Mutating a minibinder against Mini-ribonuclease 3

The target was Mini-ribonuclease 3 from Eubacteriales Family XIII. Incertae Sedis.

Target sequence: MEVNAKTANTTALAYIGDAVYEVYIRKYVLGDAPAGVNRMNRRVIRYVCADGQAKIAKELVKGFLSEDEIKLLKRGRNNTKTPKPRGSSPVDYKMATGFEALIGYLHLNGNVKRLEEIIRESIEIIEREGNL

Starting binder sequence: YSFFDALRDDDGLYAFLKAFNDAFLDEIDRILLNNDDDDDTTITTVTRMFDSYLDFLTEFFRIILG

Predicted starting complex, target first:
Amino acid sequence: MEVNAKTANTTALAYIGDAVYEVYIRKYVLGDAPAGVNRMNRRVIRYVCADGQAKIAKELVKGFLSEDEIKLLKRGRNNTKTPKPRGSSPVDYKMATGFEALIGYLHLNGNVKRLEEIIRESIEIIEREGNL
Amino acid sequence: YSFFDALRDDDGLYAFLKAFNDAFLDEIDRILLNNDDDDDTTITTVTRMFDSYLDFLTEFFRIILG
């Protein structure tokens, strides 16, 4: 059964999306330059933190995402489940939730090719902005 | 990350998923601390663990969302 983008619980989509995205990022960091556990964990944070995911989402909506993908991202962002974040802005938390909901949706529907395209672009977005 | 706080209304599910995630990441960290992180066997083992973790979560959420 396919997950319905218009009706599926976006909190549940964001939960599985958070796990999926973190796994992809950890595999990327492990393969790129293995260098002790603490240094790897620091590298992972810049991609998976709410601020990083919000930056990614803001760039992706500028032309990389389809209209349907943007609608789902916005539904996850606009979901009024009562978040009580510490350490991140409410705006960034909501954007990150929308990004994770999109990731979870693509994963559960088995759209692996599109999922990997989005994750690869997400990594490039972070690395371009952090390149000094 | 405060995502788990947003799921608080289902305390049993939240507690299970948080404990499972914490235990999984702790085991990954333990393996990487005790082995060369560029060792092919270690990388293969950790990669298989990530894949198995996602397979489990995928089936779990398909049931919940189906």

Every structure and every effect on binding described here was predicted by computation, not measured.

The first design made two mutations in the starting binder, F4Y and D29S. F4, in helix 1, had rested against target Y15, and D29, in helix 2, against target V37. Predicted affinity was lower. The model could not place the variant with confidence, so neither mutation could be singled out. The starting binder remained the parent, the best design so far and the basis for the next.

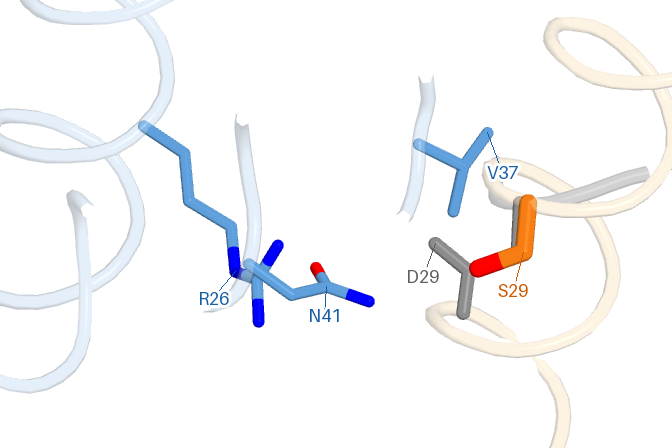
D29S near target R26, V37 and N41, with the old side chain in gray, the new one in orange and target residues in blue. Throughout, dashed lines are the polar contacts of just the one model drawn; the description keeps to bonds found in a majority of the models.

Next came F50W and L54M in helix 3, where F50 had lain across target V23, R26 and K27, and L54 against target V20 and V23. This design came out behind in the prediction and was dropped. No reliable binding arrangement emerged. Both replacements were hydrophobic, so side-chain shape may have mattered too.

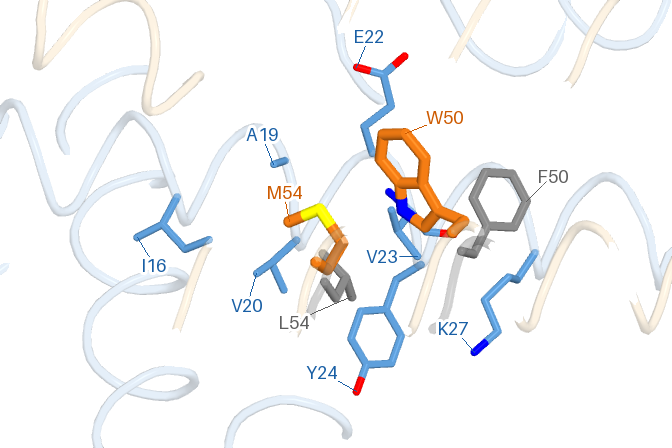
F50W and L54M laid onto the parent's pose, near target V20, V23, Y24 and K27.

D10E lengthened an acidic side chain in helix 2 that had made no consistent contact with the target. The mutation was predicted to be helpful, and the design became the parent. E10 hydrogen-bonded to target N9 and leaned on target T11, probably because the extra methylene extended its reach. Elsewhere, binder L13, L25 and I43 gained contacts, while L65 left target A12.

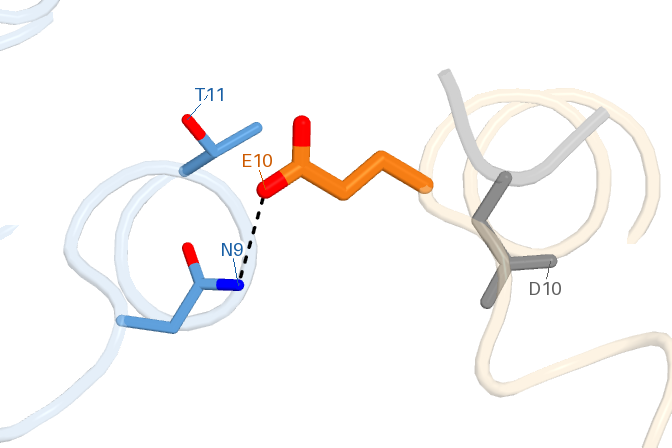
D10E beside target N9 and T11, with the old binder laid onto the new pose.

L13F and L33A changed two leucines in helix 2. Binder L13 had touched target A12 and Y15, and L33 had touched target V37. The result was a poorer predicted binder than the parent. F13 found no lasting partner, A33 only grazed target V37 and N38, and E10 lost its contacts. New contacts from binder Y14, L17 and K18 apparently did not make up the difference.

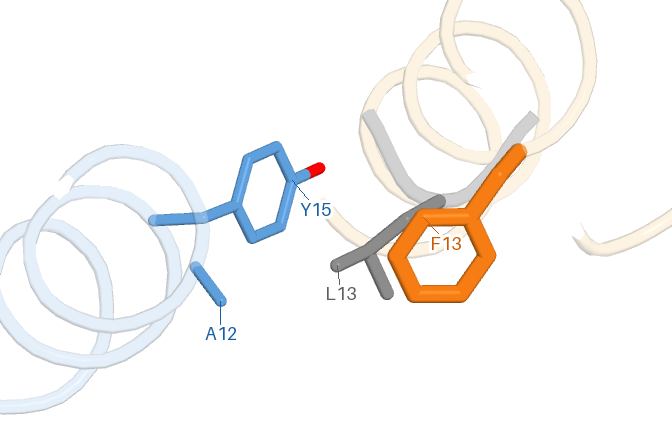
L13F beside target A12 and Y15.

The next design paired L32A in helix 2 with F50D in helix 3. L32 had sat against target V37, and F50 against target V23, R26 and K27. Predicted affinity was much lower, and the model settled on no trustworthy complex. Putting a small, charged group where a ring had covered nonpolar atoms was a likely cause, although shortening L32 could have contributed.

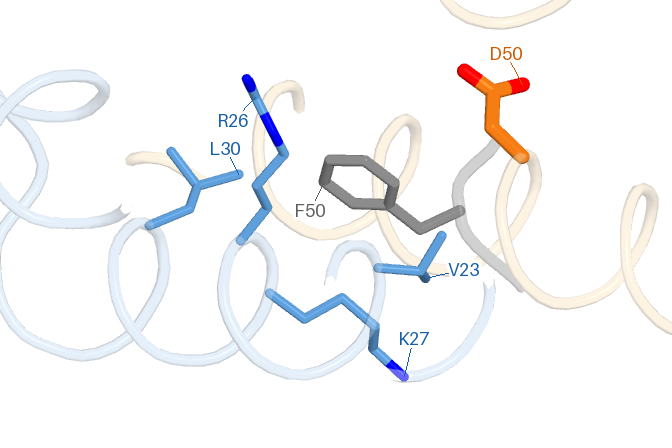
F50D laid onto the parent's pose, near target V23, R26, K27 and L30.

F50M, on its own, replaced the same ring over target V23, R26 and K27 with a flexible, sulfur-containing chain. It was predicted to be harmless but no improvement, so the parent kept F50. M50 reached all three residues, though binder E10 and L13 lost some packing. This suggested that the site needed nonpolar cover more than an aromatic ring as such.

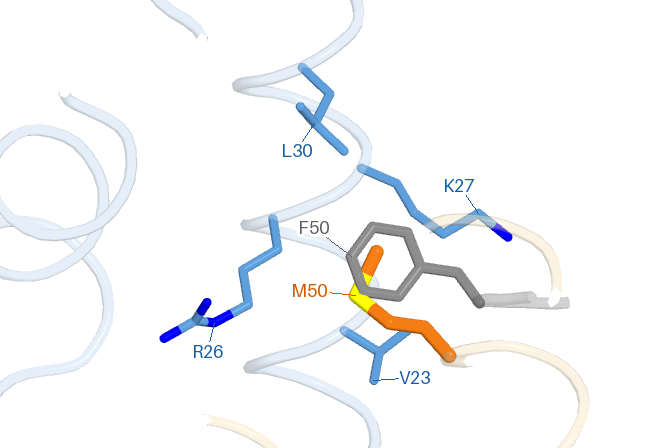
F50M among target V23, R26, K27 and L30.

I43V removed one carbon from a helix 3 residue that had touched target L30 and P34. By the model, this design was less likely to bind, and it was set aside. V43 still met L30 but no longer reached P34, so the shorter chain may have been the cause. Distant contacts also shifted, with binder E10 losing target N9 and T11.

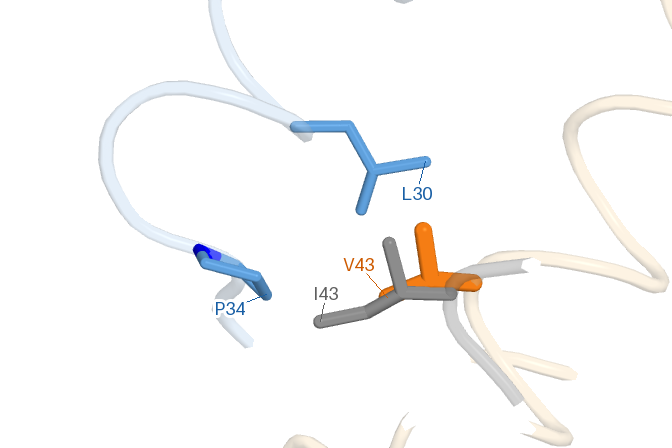
I43V beside target L30 and P34.

V46G and L65R were made together in helix 3, where V46 had rested on target L30 and L65 on target M1. The pair was predicted to be harmful. G46 scarcely reached L30, and R65 only brushed target M1 and E2. Glycine has no side chain to pack and tends to destabilize helices, while arginine brings a charge, so either mutation might have been responsible.

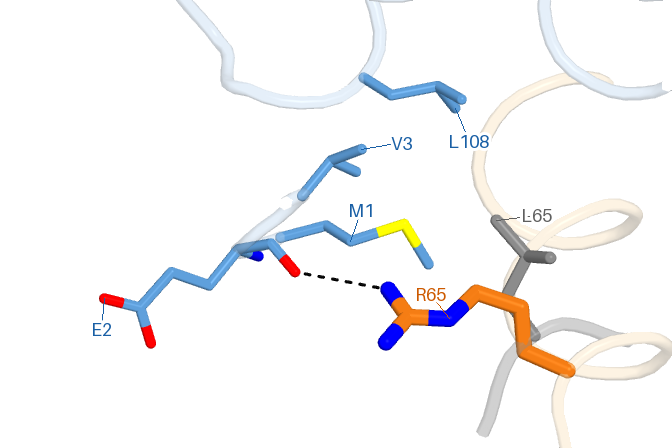
L65R near target M1, E2, V3 and L108.

T47N altered a helix 3 residue that had made only glancing contact with target K27 and L30. The design came out ahead in the prediction, and N47 joined E10 in the parent. N47 settled against target K27, while binder E10 lost its contacts and binder L13 left target A12. A closer fit to the lysine may have helped, but the contacts did not fully explain the gain.

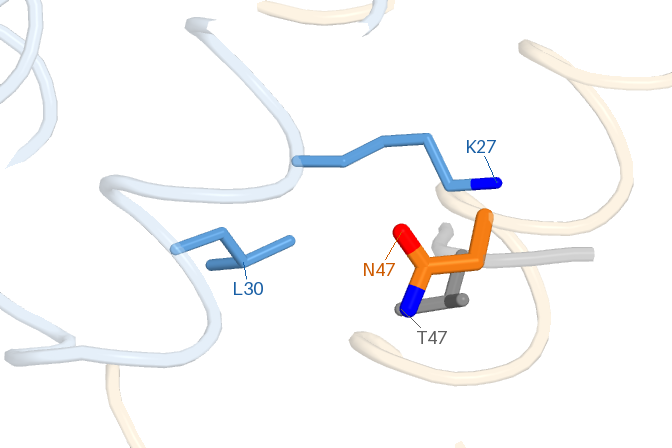
T47N beside target K27 and L30.

L54R and L57K introduced positive charges on neighboring turns of helix 3. L54 had lain against target V20 and V23, and L57 against target I16. This was a far poorer predicted binder, for which no dependable pose was found. The three target residues form a nonpolar strip along a helix, where charged groups would probably have had to shed water with little in return.

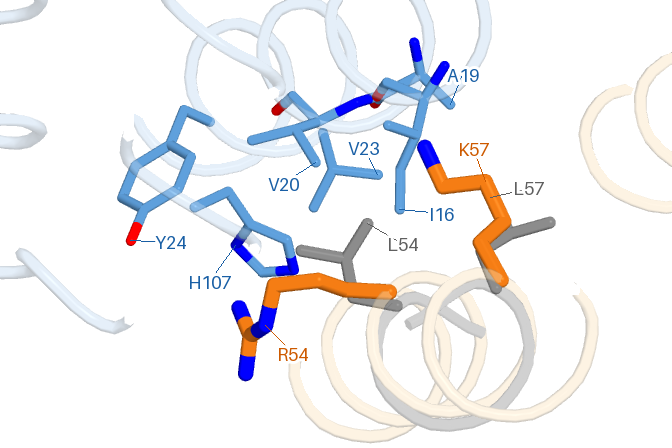
L54R and L57K laid onto the parent's pose, near target I16, V20, V23 and H107.

L57F and L65I exchanged two helix 3 leucines for other hydrophobic residues. In the parent, L57 had touched target I16, and L65 target A12. The design fell far behind in the prediction. Yet F57 contacted target I16 and A19, and I65 retained A12, so the contacts did not explain the result. Crowding by the ring or isoleucine's weaker preference for helices were possibilities.

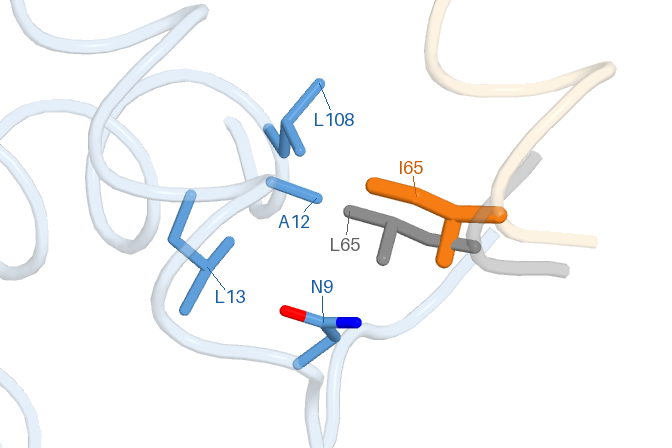
L65I near target N9, A12, L13 and L108.

Y14N and K18E followed in helix 2. Y14 had lain over target T11 and Y15, whereas K18 had no regular partner on the target. Together they were predicted to be very harmful. N14 held no stable contact, E18 just skimmed target Y15, and binder D29 lost a salt bridge to target R26. Losing the tyrosine's broad surface was a plausible cause, but the charge reversal could not be excluded.

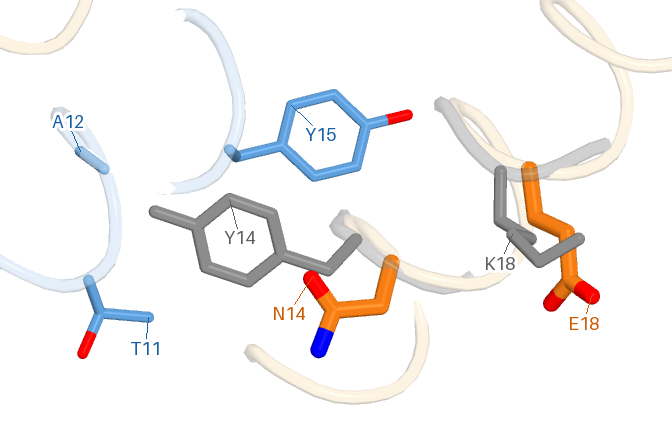
Y14N and K18E near target T11, A12 and Y15.

L25F and L33E also lay in helix 2, where L25 had met target R26 and L33 target V37. Predicted affinity was higher, and both mutations passed into the parent. F25 spread across target E22, V23 and R26, and E33 stayed against V37, though binder L32 lost its contact there. The ring's wider coverage seemed the likelier source of the gain, but this design alone could not separate the two.

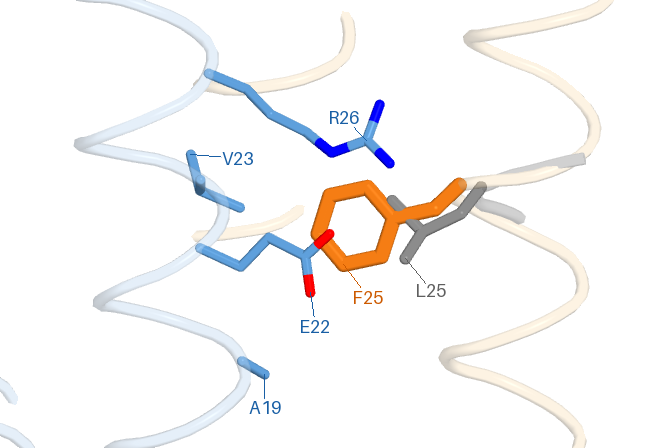
L25F among target A19, E22, V23 and R26.

The following design combined F25R with L54F. F25 had covered target E22, V23 and R26, while L54 had nestled among target V20, V23, Y24 and H107, with a backbone hydrogen bond to the histidine. The model rated it much less likely to bind and gave no convincing placement. Arginine may have been repelled by target R26, or phenylalanine may have been too bulky for the leucine's site.

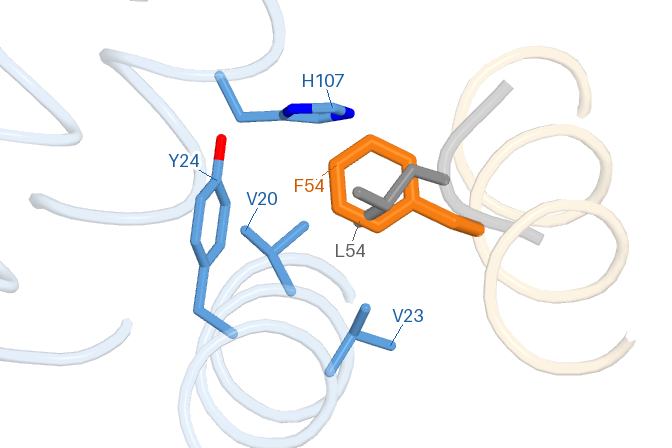
L54F among target V20, V23, Y24 and H107.

E33V and I43V placed a valine in each of helices 2 and 3. E33 had touched target V37, and I43 target L30 and P34. This design came out behind the parent in the prediction. V33 kept the contact with V37, but V43 again fell short of P34. Since I43V alone had lowered predicted affinity, it could have accounted for this result too.

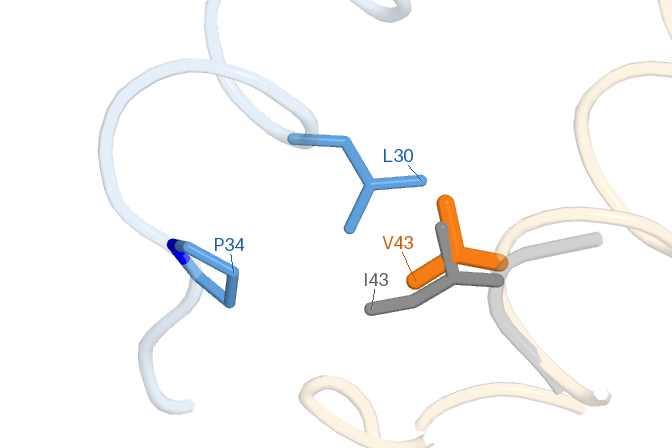
I43V with target L30 and P34.

L57D put an acidic residue in helix 3 where leucine had packed against target I16 and A19. Predicted affinity was lower, so L57 stayed. D57 made only faint contact with target I16, V20, H107 and L108, and binder F61 lost target A12, although binder L32 and Y53 gained contacts. A short carboxylate was probably a poor match for this largely nonpolar surface.

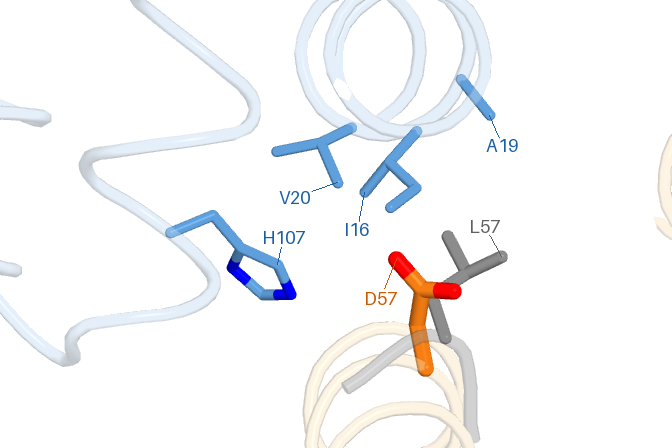
L57D near target I16, A19, V20 and H107.

I28V and D37A came next. I28, in helix 2, had just grazed target R26. D37, in the following loop, had touched target A35 and hydrogen-bonded to the backbone of target G36. The design was a better predicted binder and became the parent. V28 still grazed R26, and A37 lightly touched target L30, P34, A35 and M40, which did not explain the gain. Elsewhere, binder I43 lost target P34, but binder Y14 gained packing and a hydrogen bond to the backbone at target A12, and binder N21 met target A19. Helix 2 may have seated better, through either mutation or both.

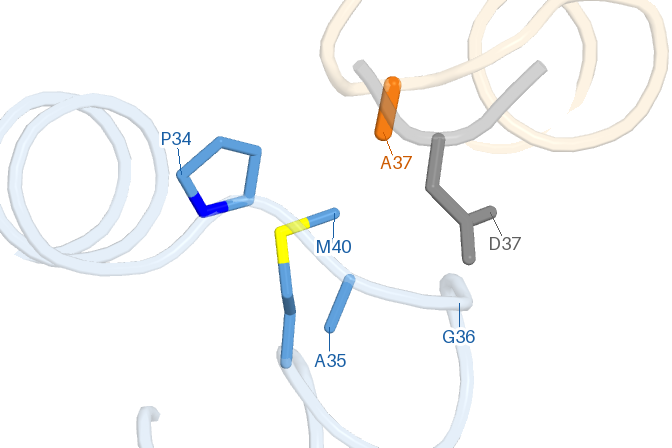
D37A near target P34, A35, G36 and M40.

T58A changed a helix 3 threonine that had hydrogen-bonded to target H107 and rested on target L108. The mutation was predicted to be harmful and was not kept. A58 touched H107 but had no hydroxyl for the hydrogen bond, a likely reason for the drop. Binder Y14 also lost target A12, and a new bond from binder R62 to the backbone of target L108 apparently did not compensate.

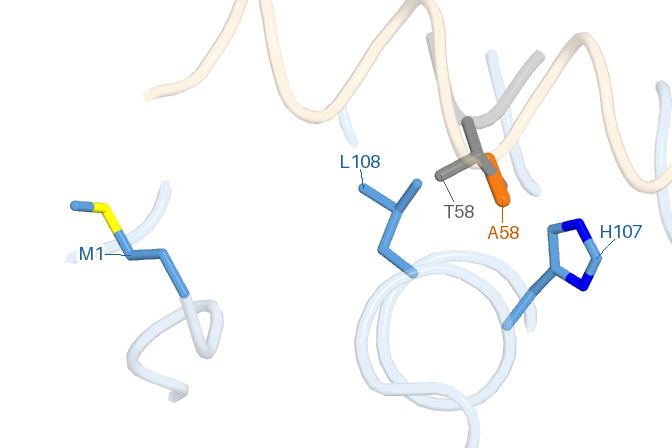
T58A near target M1, H107 and L108.

F25L restored the original leucine in helix 2, where the ring had spanned target E22, V23 and R26. By the model, this made binding less likely. L25 kept E22 and R26 but missed V23. Binder Y14 lost target T11 and A12, while binder E10 gained a salt bridge to target K81. As a single reversal, this supported the inference that phenylalanine had contributed to the earlier gain from L25F and L33E.

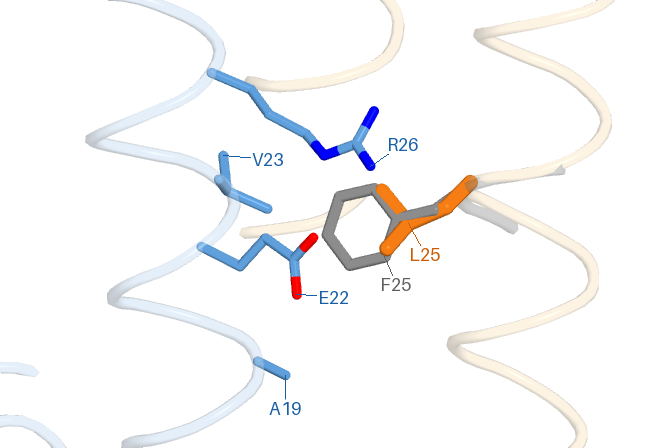
F25L among target A19, E22, V23 and R26.

The best design overall carried D10E, L25F, I28V, L33E, D37A and T47N. Its predicted affinity was far higher than that of the starting binder, and its interface was modelled with confidence.

Final binder sequence: YSFFDALRDEDGLYAFLKAFNDAFFDEVDRILENNDADDDTTITTVNRMFDSYLDFLTEFFRIILG

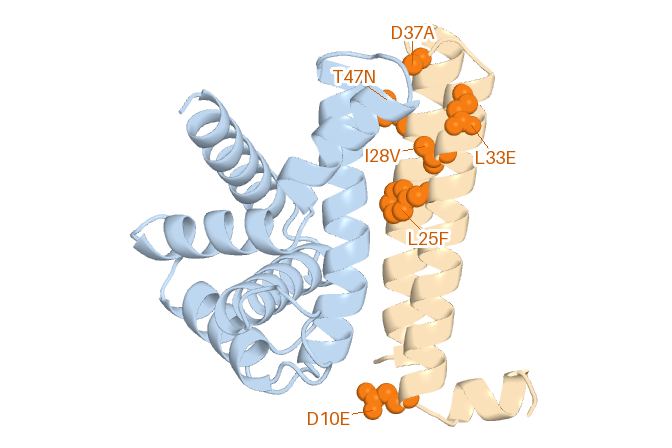
The whole final complex, with the target in pale blue, the binder in pale orange and the side chains that differ from the start as orange spheres.

Taken together, the predictions favored hydrophobic cover along the target helix bearing I16, A19, V20, V23 and L30. Binder F25, I43, V46, F50, Y53, L54, L57 and F61 supplied it. Single mutations favored phenylalanine over leucine at binder position 25, isoleucine over valine at 43 and leucine over aspartate at 57, while position 50 accepted phenylalanine or methionine. Support for tyrosine at 14 and leucine at 54 came from their contacts and from paired mutations only.

Around this core, the predictions favored polar side chains able to reach the target: glutamate at binder position 10 near target N9, asparagine at 47 near target K27, and threonine at 58 bonded to target H107. Binder D29 and D51 formed salt bridges with target R26 and K27, respectively, though neither was mutated alone. The predictions argued against designs that put charges at binder positions 25, 50, 54 or 57, introduced rings at 54 or 57, or trimmed the side chains at 14, 43, 46 or 58, with the caution that most of those changes were tried alongside a second mutation.